# Mutating a nanobody against a RelE/StbE family toxin

The starting design was a 126-residue nanobody (VHH), modelled against a bacterial mRNA interferase toxin of the RelE/StbE family, from a type II toxin-antitoxin system. Every structure and every effect on binding described here was computed rather than measured.

Target sequence: MEFFPEAISDLKKVEKSVALRVLNKLKWISENFSEITPESLTGKLKGLFKLRVGNWRVIYSVDRKKKVIKIYMVAHRSKIYKF

Starting nanobody sequence: EVQLQASGGGLVQAGGSLRLSCAASGRYSSLKPRAWFRQAPGKEREFVTAINGPTGSTSYTDSVKGRFTISRDNAKNTVYLEMNSLKPEDTAVYYCATDSKPFAPISPRESSYAYWGQGTQVTVSS

In silico complex, binder last:
């Protein structure tokens, strides 16, 4: 997994229980990506995926050649559509 | 609000090198495109190069390909322009620009960028 500085900062600002659930789900996705159907984003965010954790959304992408996920941000669901 | 500070300009001989820096402030700066434009005296501002925030992919205008390299340090929110094999026609004020929104694409158009730095002078003597 590869975290952008913004994603690290976002994780520090959410409740610990939310951050742990996000990290656990991201770890599982990174180990099992070939077995899931990730939720794609549209519009200017085309090519990115979102992960839902309660009221929170994680924006990420996958480099299938390098087998790396890149984590860009963690945002409340009400803010994600403003991008 | 994004603030951009471009620096590193100066006077060099033809064939020389310079490294420009563009430090940014503001939330999600590393996820926004960062571009360099330049304006020579009496000419319109022209696109030089840009780097995509999420992917790091780059675009260059033809006249600088192979001589200029854009790179970045996301921890410092800073983008660099390494200029090699400089020519007198590279003489200009170099401006750094970015968009207001993360995940915006890179573009050669000035109108695609919402925020602009003050610029830094590069002068290449023969």
């Amino acid at each position: 997994m590869e975290f952008f500085p913004e994603a690290i900062s976002d994780l520090k600002k959410v409740e610990k229980s939310v951050a742990l659930r996000v990290l656990n789900k991201l770890k599982w996705i990174s180990e099992n990506f070939s077995e899931i159907t990730p939720e794609s984003l549209t519009g200017k965010l085309k090519g990115l995926f979102k992960l839902r954790v309660g009221n929170w959304r994680v924006i990420y992408s996958v480099d299938r050649k390098k087998k790396v996920i890149k984590i860009y941000m963690v945002a409340h669901r009400s803010k994600i559509y403003k991008f | 609000e994004v603030q951009l500070q471009a620096s590193g300009g100066g006077l060099v001989q033809a064939g020389g090198s310079l490294r420009l820096s563009c430090a940014a402030s503001g939330r999600y700066s590393s996820l926004k495109p960062r571009a360099w434009f330049r304006q020579a005296p009496g000419k319109e501002r022209e696109f030089v190069t840009a780097i995509n925030g999420p992917t790091g992919s780059t675009s260059y205008t033809d006249s600088v390909k192979g001589r200029f390299t854009i790179s970045r340090d996301n921890a410092k929110n800073t983008v660099y322009l390494e200029m090699n094999s400089l020519k007198p026609e590279d003489t200009a004020v170099y401006y750094c620009a970015t968009d207001s929104k993360p995940f915006a694409p890179i573009s050669p158009r000035e109108s695609s960028y919402a925020y602009w730095g003050q610029g830094t002078q590069v002068t290449v003597s023969s």

Residues are numbered sequentially along each chain, not by an antibody scheme. In the starting model, the binder's CDR1 loop lay across the target's early residues. Binder Y28 packed against target E6 and M73, and binder L31 against target F4, E6 and Y72. Binder S29 and S30 each made a backbone hydrogen bond with E6, which sits in a helix, and S30 added a further hydrogen bond to it.

From CDR3, binder F103 rested on a hydrophobic patch formed by target L45, L48, Y72 and M73, while binder P102 met the target's last residue, F83. Binder P54 in CDR2 touched target Y72, and framework N74 touched target P5. Binder R27 and K101 lay near positive charges like their own, on target K13 and K44 respectively.

Each variant was made from the running best and compared with it. All mutations were in the binder.

## F103N

The F103N variant showed far poorer predicted binding. The phenylalanine in CDR3 had covered target L45, L48, Y72 and M73, and with asparagine there the binder could not be placed reliably on the target. A small polar amide is a poor substitute for a ring among hydrophobic side chains, which probably explains the loss. The starting design remained the running best.

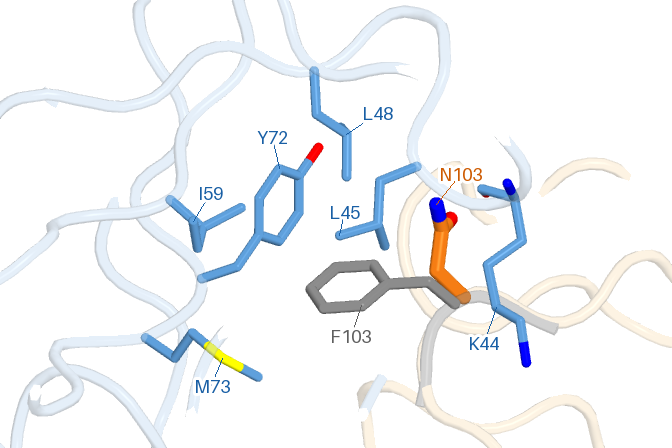
F103N laid onto the earlier design's pose near target L45, L48, Y72 and M73, with the old side chain gray, the new one orange and target residues blue. Here and below, any dashes link polar atoms that lie close in one sampled model; the description keeps to bonds found in a majority of the models.

## S30N

With S30N, predicted binding rose sharply against the running best. Asparagine kept the hydrogen bonding that serine had made with target E6, including the backbone bond, and also packed against F4 and E6. Nearby, binder Y28 gained contact with target D10. The longer side chain seems to have filled more of the space at this CDR1 position without sacrificing its polar role. S30N was carried forward.

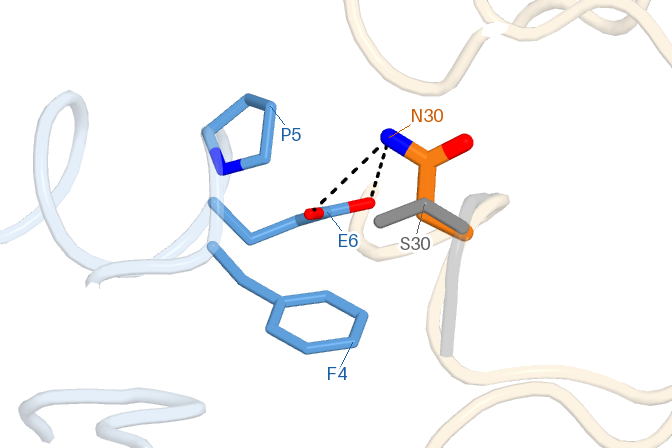
S30N beside target F4, P5 and E6.

## G53I

The mutation G53I made the binder's modelled hold on the target much looser. Glycine at this CDR2 position had only grazed target F4, and isoleucine did no more. The changes appeared elsewhere: binder L31 gained contact with target M73 and binder K101 no longer lay near target K44, but binder Y28 lost its contact with target F83, and binder S29 its backbone bond to E6. A bulky, branched residue may have shifted the neighbouring loops where glycine had left them room. Glycine was retained.

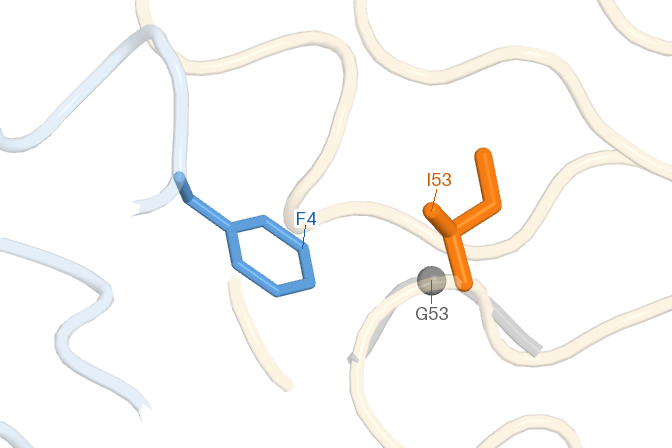
G53I beside target F4.

## F103I

Predicted binding under F103I was severely impaired. In the running best, F103 lay against target L45, L48, I59, Y72 and M73, whereas the isoleucine variant had no dependable binding pose. Isoleucine is strongly hydrophobic, so that property alone was evidently insufficient. The patch appeared to need the reach and broad face of a ring, and phenylalanine stayed.

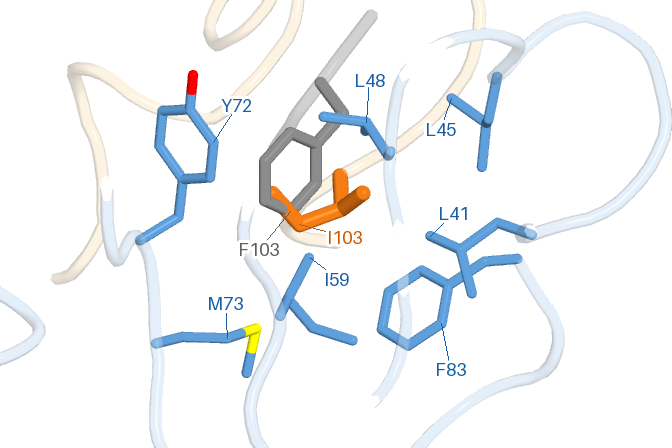
F103I among target residues including L45, L48, I59, Y72 and M73.

## R27S

The R27S variant showed better predicted binding. Arginine had placed a positive charge from CDR1 close to target K13, while serine made no lasting contact with the target. Binder Y28 also lost its packing against target F83, yet the design still improved. Relief of charge repulsion is the likeliest reason, and it illustrates how a mutation can help without making a contact of its own. R27S joined S30N in the running best.

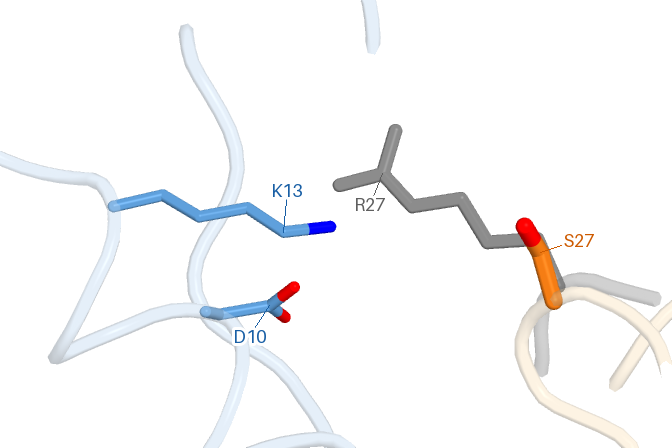
R27S near target D10 and K13.

## N30F

N30F sent predicted binding far below that of the running best. Asparagine had both packed against target F4 and E6 and hydrogen-bonded to E6, and its replacement left the model without a convincing pose. A phenyl ring might seem a good partner for F4, but it cannot make asparagine's side-chain hydrogen bonds and may be too large for the space. The mutation was discarded.

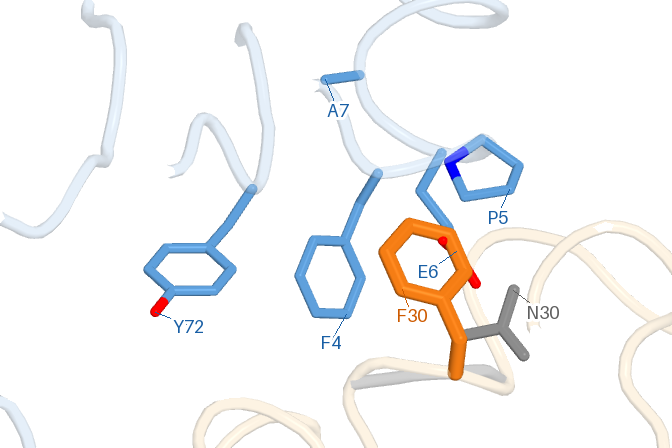
N30F laid onto the earlier design's pose, near target F4, P5, E6 and Y72.

## F103V

Changing F103 to valine greatly loosened the predicted hold on the target. No reliable pose emerged to replace the one in which the ring covered target L45, L48, I59, Y72 and M73. Valine is branched like isoleucine and shorter still, so the result supported the inference that a compact aliphatic side chain could not span this patch. The running best was unchanged.

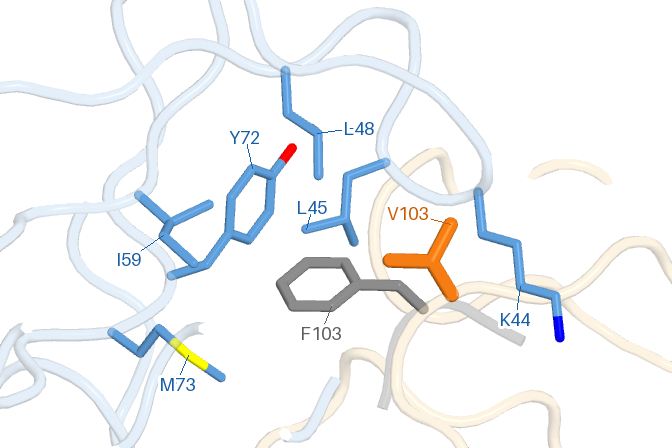
F103V laid onto the earlier design's pose, facing target L45, L48, I59, Y72 and M73.

## S29V and F103W

Under S29V and F103W together, predicted binding was improved. Valine kept the backbone hydrogen bond to target E6, as is possible for a bond that needs no particular side chain. Tryptophan packed against the same target residues as phenylalanine had: L45, L48, I59, Y72 and M73. Binder Y28 also regained its contact with target F83.

The larger indole ring may have covered the patch more fully, and valine may have steadied CDR1. Neither mutation was tested alone, however, so the gain belongs to the pair. Both were carried forward with R27S and S30N.

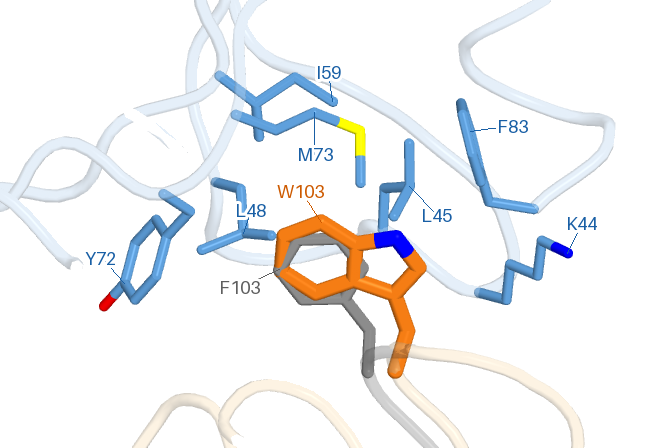
F103W among target residues including L45, L48, I59, Y72, M73 and F83.

## Y28N and L31Y

The variant combining Y28N and L31Y showed much poorer predicted binding. In the running best, Y28 packed against target E6, D10, M73 and F83 and hydrogen-bonded to D10, while L31 lay against target F4 and Y72. With one CDR1 side chain shrunk and the other enlarged, the complex could no longer be modelled with confidence. Lost packing at position 28 or crowding at position 31 could have been responsible, and this variant could not separate them. Neither mutation was kept.

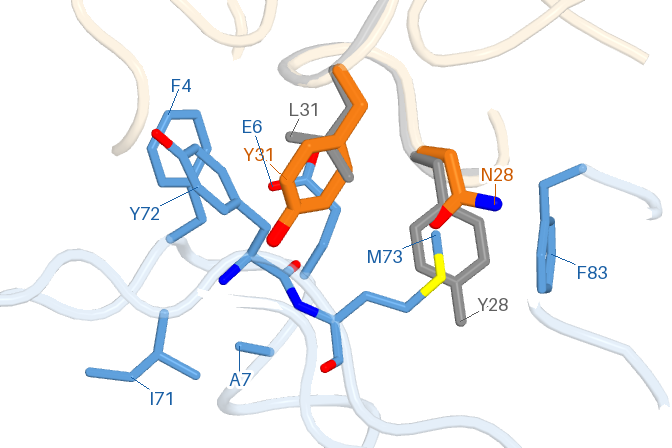
Y28N and L31Y laid onto the earlier design's pose, near target F4, E6, Y72, M73 and F83.

## N30S

N30S, which restored the starting residue, put predicted binding well below that of the running best. Serine still hydrogen-bonded to target E6, backbone bond included, but lacked asparagine's packing against F4 and E6. The advantage of asparagine had therefore persisted after other positions changed. Because the hydrogen bonds survived, the extra packing was the probable source of that advantage, and N30 stayed.

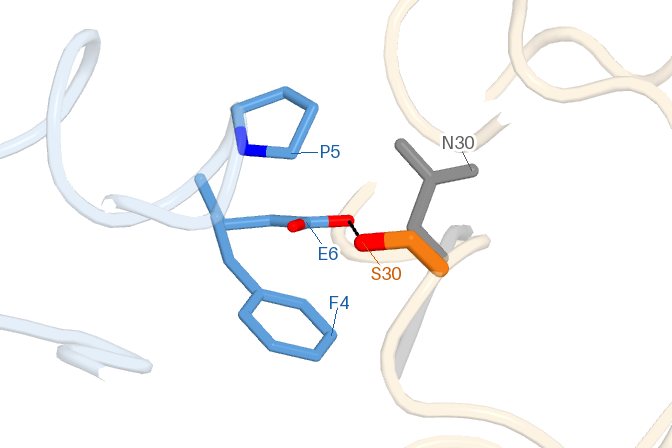
N30S beside target F4, P5 and E6.

## P102I

The effect of P102I on the binder's computed hold was a pronounced loosening. Isoleucine packed against target F83 just as proline had, so the contacts did not explain the result. Proline restricts the backbone, and it may have helped to shape CDR3 and position the adjacent W103. Proline was retained.

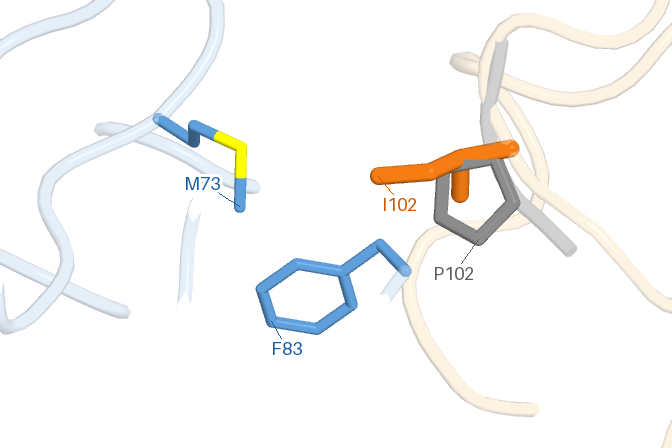
P102I beside target M73 and F83.

## N30G

Predicted binding under N30G was badly impaired. Removing the side chain took away the group that had packed against target F4 and E6, and no trustworthy pose was found. Glycine can still form backbone hydrogen bonds, but that ability evidently did not suffice, and its flexibility may also have unsettled CDR1. The running best kept asparagine.

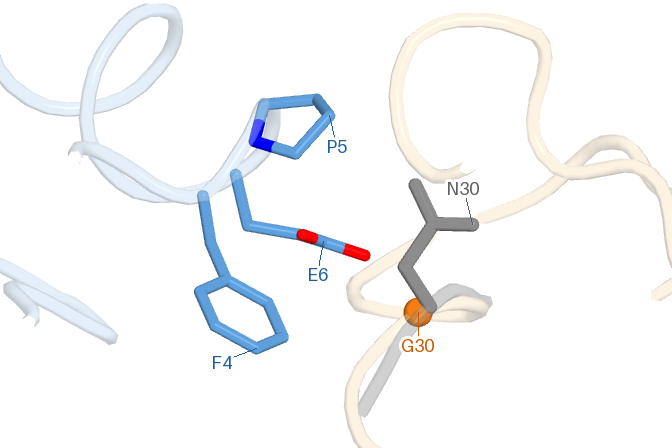
N30G beside target F4, P5 and E6.

## N30D

The N30D variant showed far weaker predicted binding. Aspartate is almost the same size and shape as asparagine, yet the arrangement against target F4 and E6 gave way to an uncertain pose. The mutation replaced an amide that can donate hydrogen bonds with a negative carboxylate, next to the already acidic E6. Together with the serine, glycine and phenylalanine results, this suggested that position 30 needed both moderate bulk and a neutral hydrogen-bonding group. N30D was not adopted.

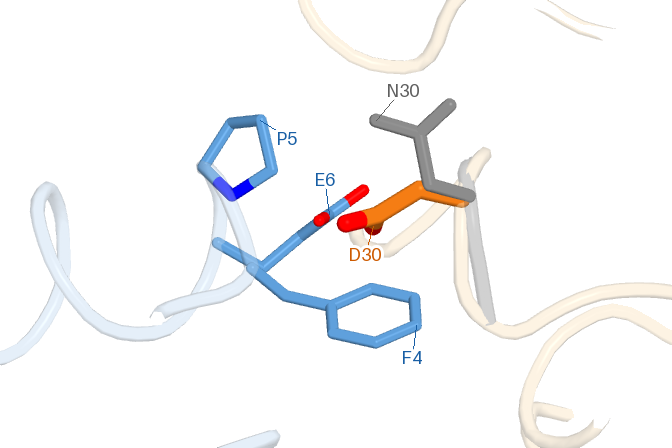
N30D laid onto the earlier design's pose, beside target F4, P5 and E6.

## Y28H and P102N

With Y28H and P102N, predicted binding fell steeply against the running best. Histidine kept the hydrogen bond to target D10 and the packing against E6 and M73, but no longer packed against D10 or F83. Asparagine at position 102 only brushed target M73 and F83, whereas proline had sat against F83.

New contacts from binder L31 to target M73 and from binder K101 to target F83 did not compensate. Both mutations reduced packing around F83, which may have contributed, but their separate shares were unknown. Both were discarded.

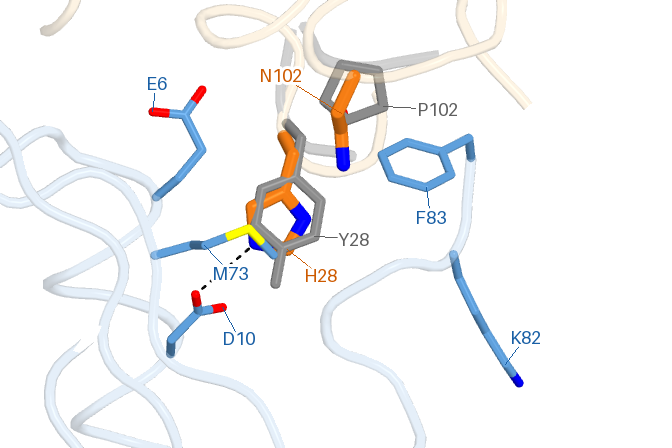
Y28H and P102N near target E6, D10, M73 and F83.

## W103I

Replacing W103 with isoleucine left the predicted hold much looser. Isoleucine still reached target L45 and L48, but lost I59, Y72 and M73. Binder Y28 also lost target F83, while binder L31 gained target E6 and M73, and binder P54 gained target L48. Unlike the earlier isoleucine variant, this one yielded a pose, and it showed the smaller side chain covering only part of the patch. That fitted the apparent need for a large ring, and tryptophan stayed.

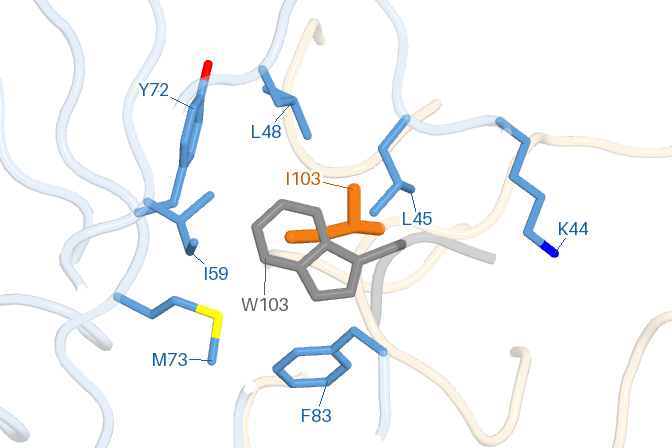
W103I among target residues including L45, L48, I59, Y72 and M73.

## Y28M and P102V

Under Y28M and P102V, predicted binding was heavily impaired. Tyrosine had spanned target E6, D10, M73 and F83, and proline had also met F83, but the double mutant had no well-defined pose. Methionine lacks tyrosine's ring and hydroxyl, and valine lacks proline's backbone constraint. Either loss could have mattered, so the running best kept both original residues.

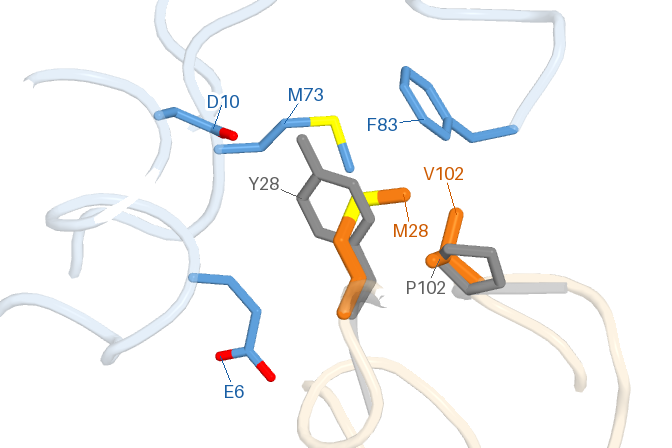
Y28M and P102V laid onto the earlier design's pose, near target E6, D10, M73 and F83.

## L31Y

The L31Y variant showed much worse predicted binding. Leucine had fitted against target F4 and Y72, and with tyrosine the binder could not be positioned with any assurance. The longer, rigid side chain probably crowded these aromatic residues. L31Y alone was thus enough to produce a loss like that of the earlier Y28N and L31Y pair, leaving the effect of Y28N unresolved. Leucine was retained.

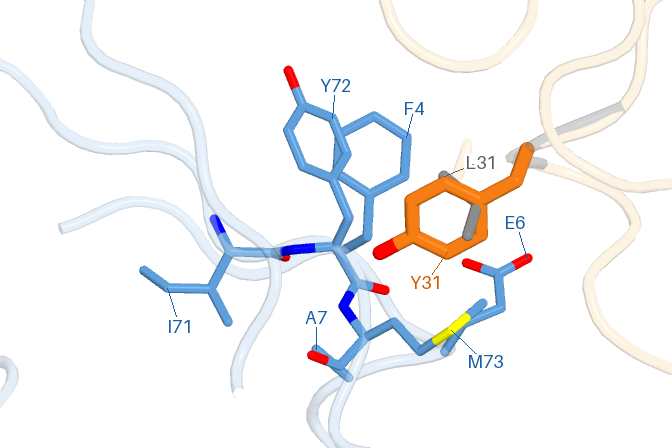
L31Y laid onto the earlier design's pose, near target F4, E6, Y72 and M73.

## The resulting design

The best design overall carried R27S, S29V, S30N and F103W. It was predicted to bind far better than the starting nanobody, and its interface was modelled with confidence.

Final nanobody sequence: EVQLQASGGGLVQAGGSLRLSCAASGSYVNLKPRAWFRQAPGKEREFVTAINGPTGSTSYTDSVKGRFTISRDNAKNTVYLEMNSLKPEDTAVYYCATDSKPWAPISPRESSYAYWGQGTQVTVSS

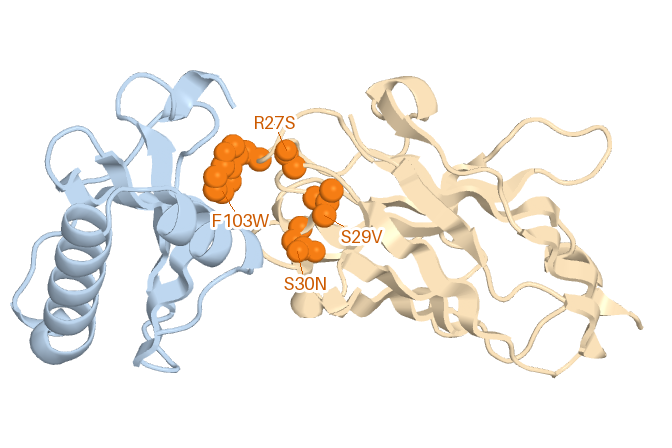
The whole final complex, with the target pale blue, the binder pale orange and the side chains that differ from the start shown as orange spheres.

## What this target wants from a binder

The predictions favored a large aromatic side chain at binder position 103, covering the hydrophobic patch of target L45, L48, I59, Y72 and M73. Phenylalanine served, and tryptophan improved the design when paired with S29V. Asparagine, isoleucine and valine were strongly disfavored.

Around target E6, the predictions favored backbone hydrogen bonds at binder positions 29 and 30, with asparagine at 30 adding both a neutral amide and packing against F4. Smaller, aromatic and acidic replacements for it all fared much worse. Leucine suited position 31, against target F4 and Y72, where tyrosine did not. Tyrosine at 28 linked target E6, D10, M73 and F83 and hydrogen-bonded to D10, although its replacements were tested only alongside other mutations. Binder P54 and N74 completed the interface at target Y72 and P5 and were never varied.

At the margins, the predictions favored proline at binder position 102 beside target F83, glycine over isoleucine at 53, and a small neutral residue at 27. They argued against placing a positive charge near target K13, a negative charge beside target E6, or extra bulk where it could displace the binder's loops.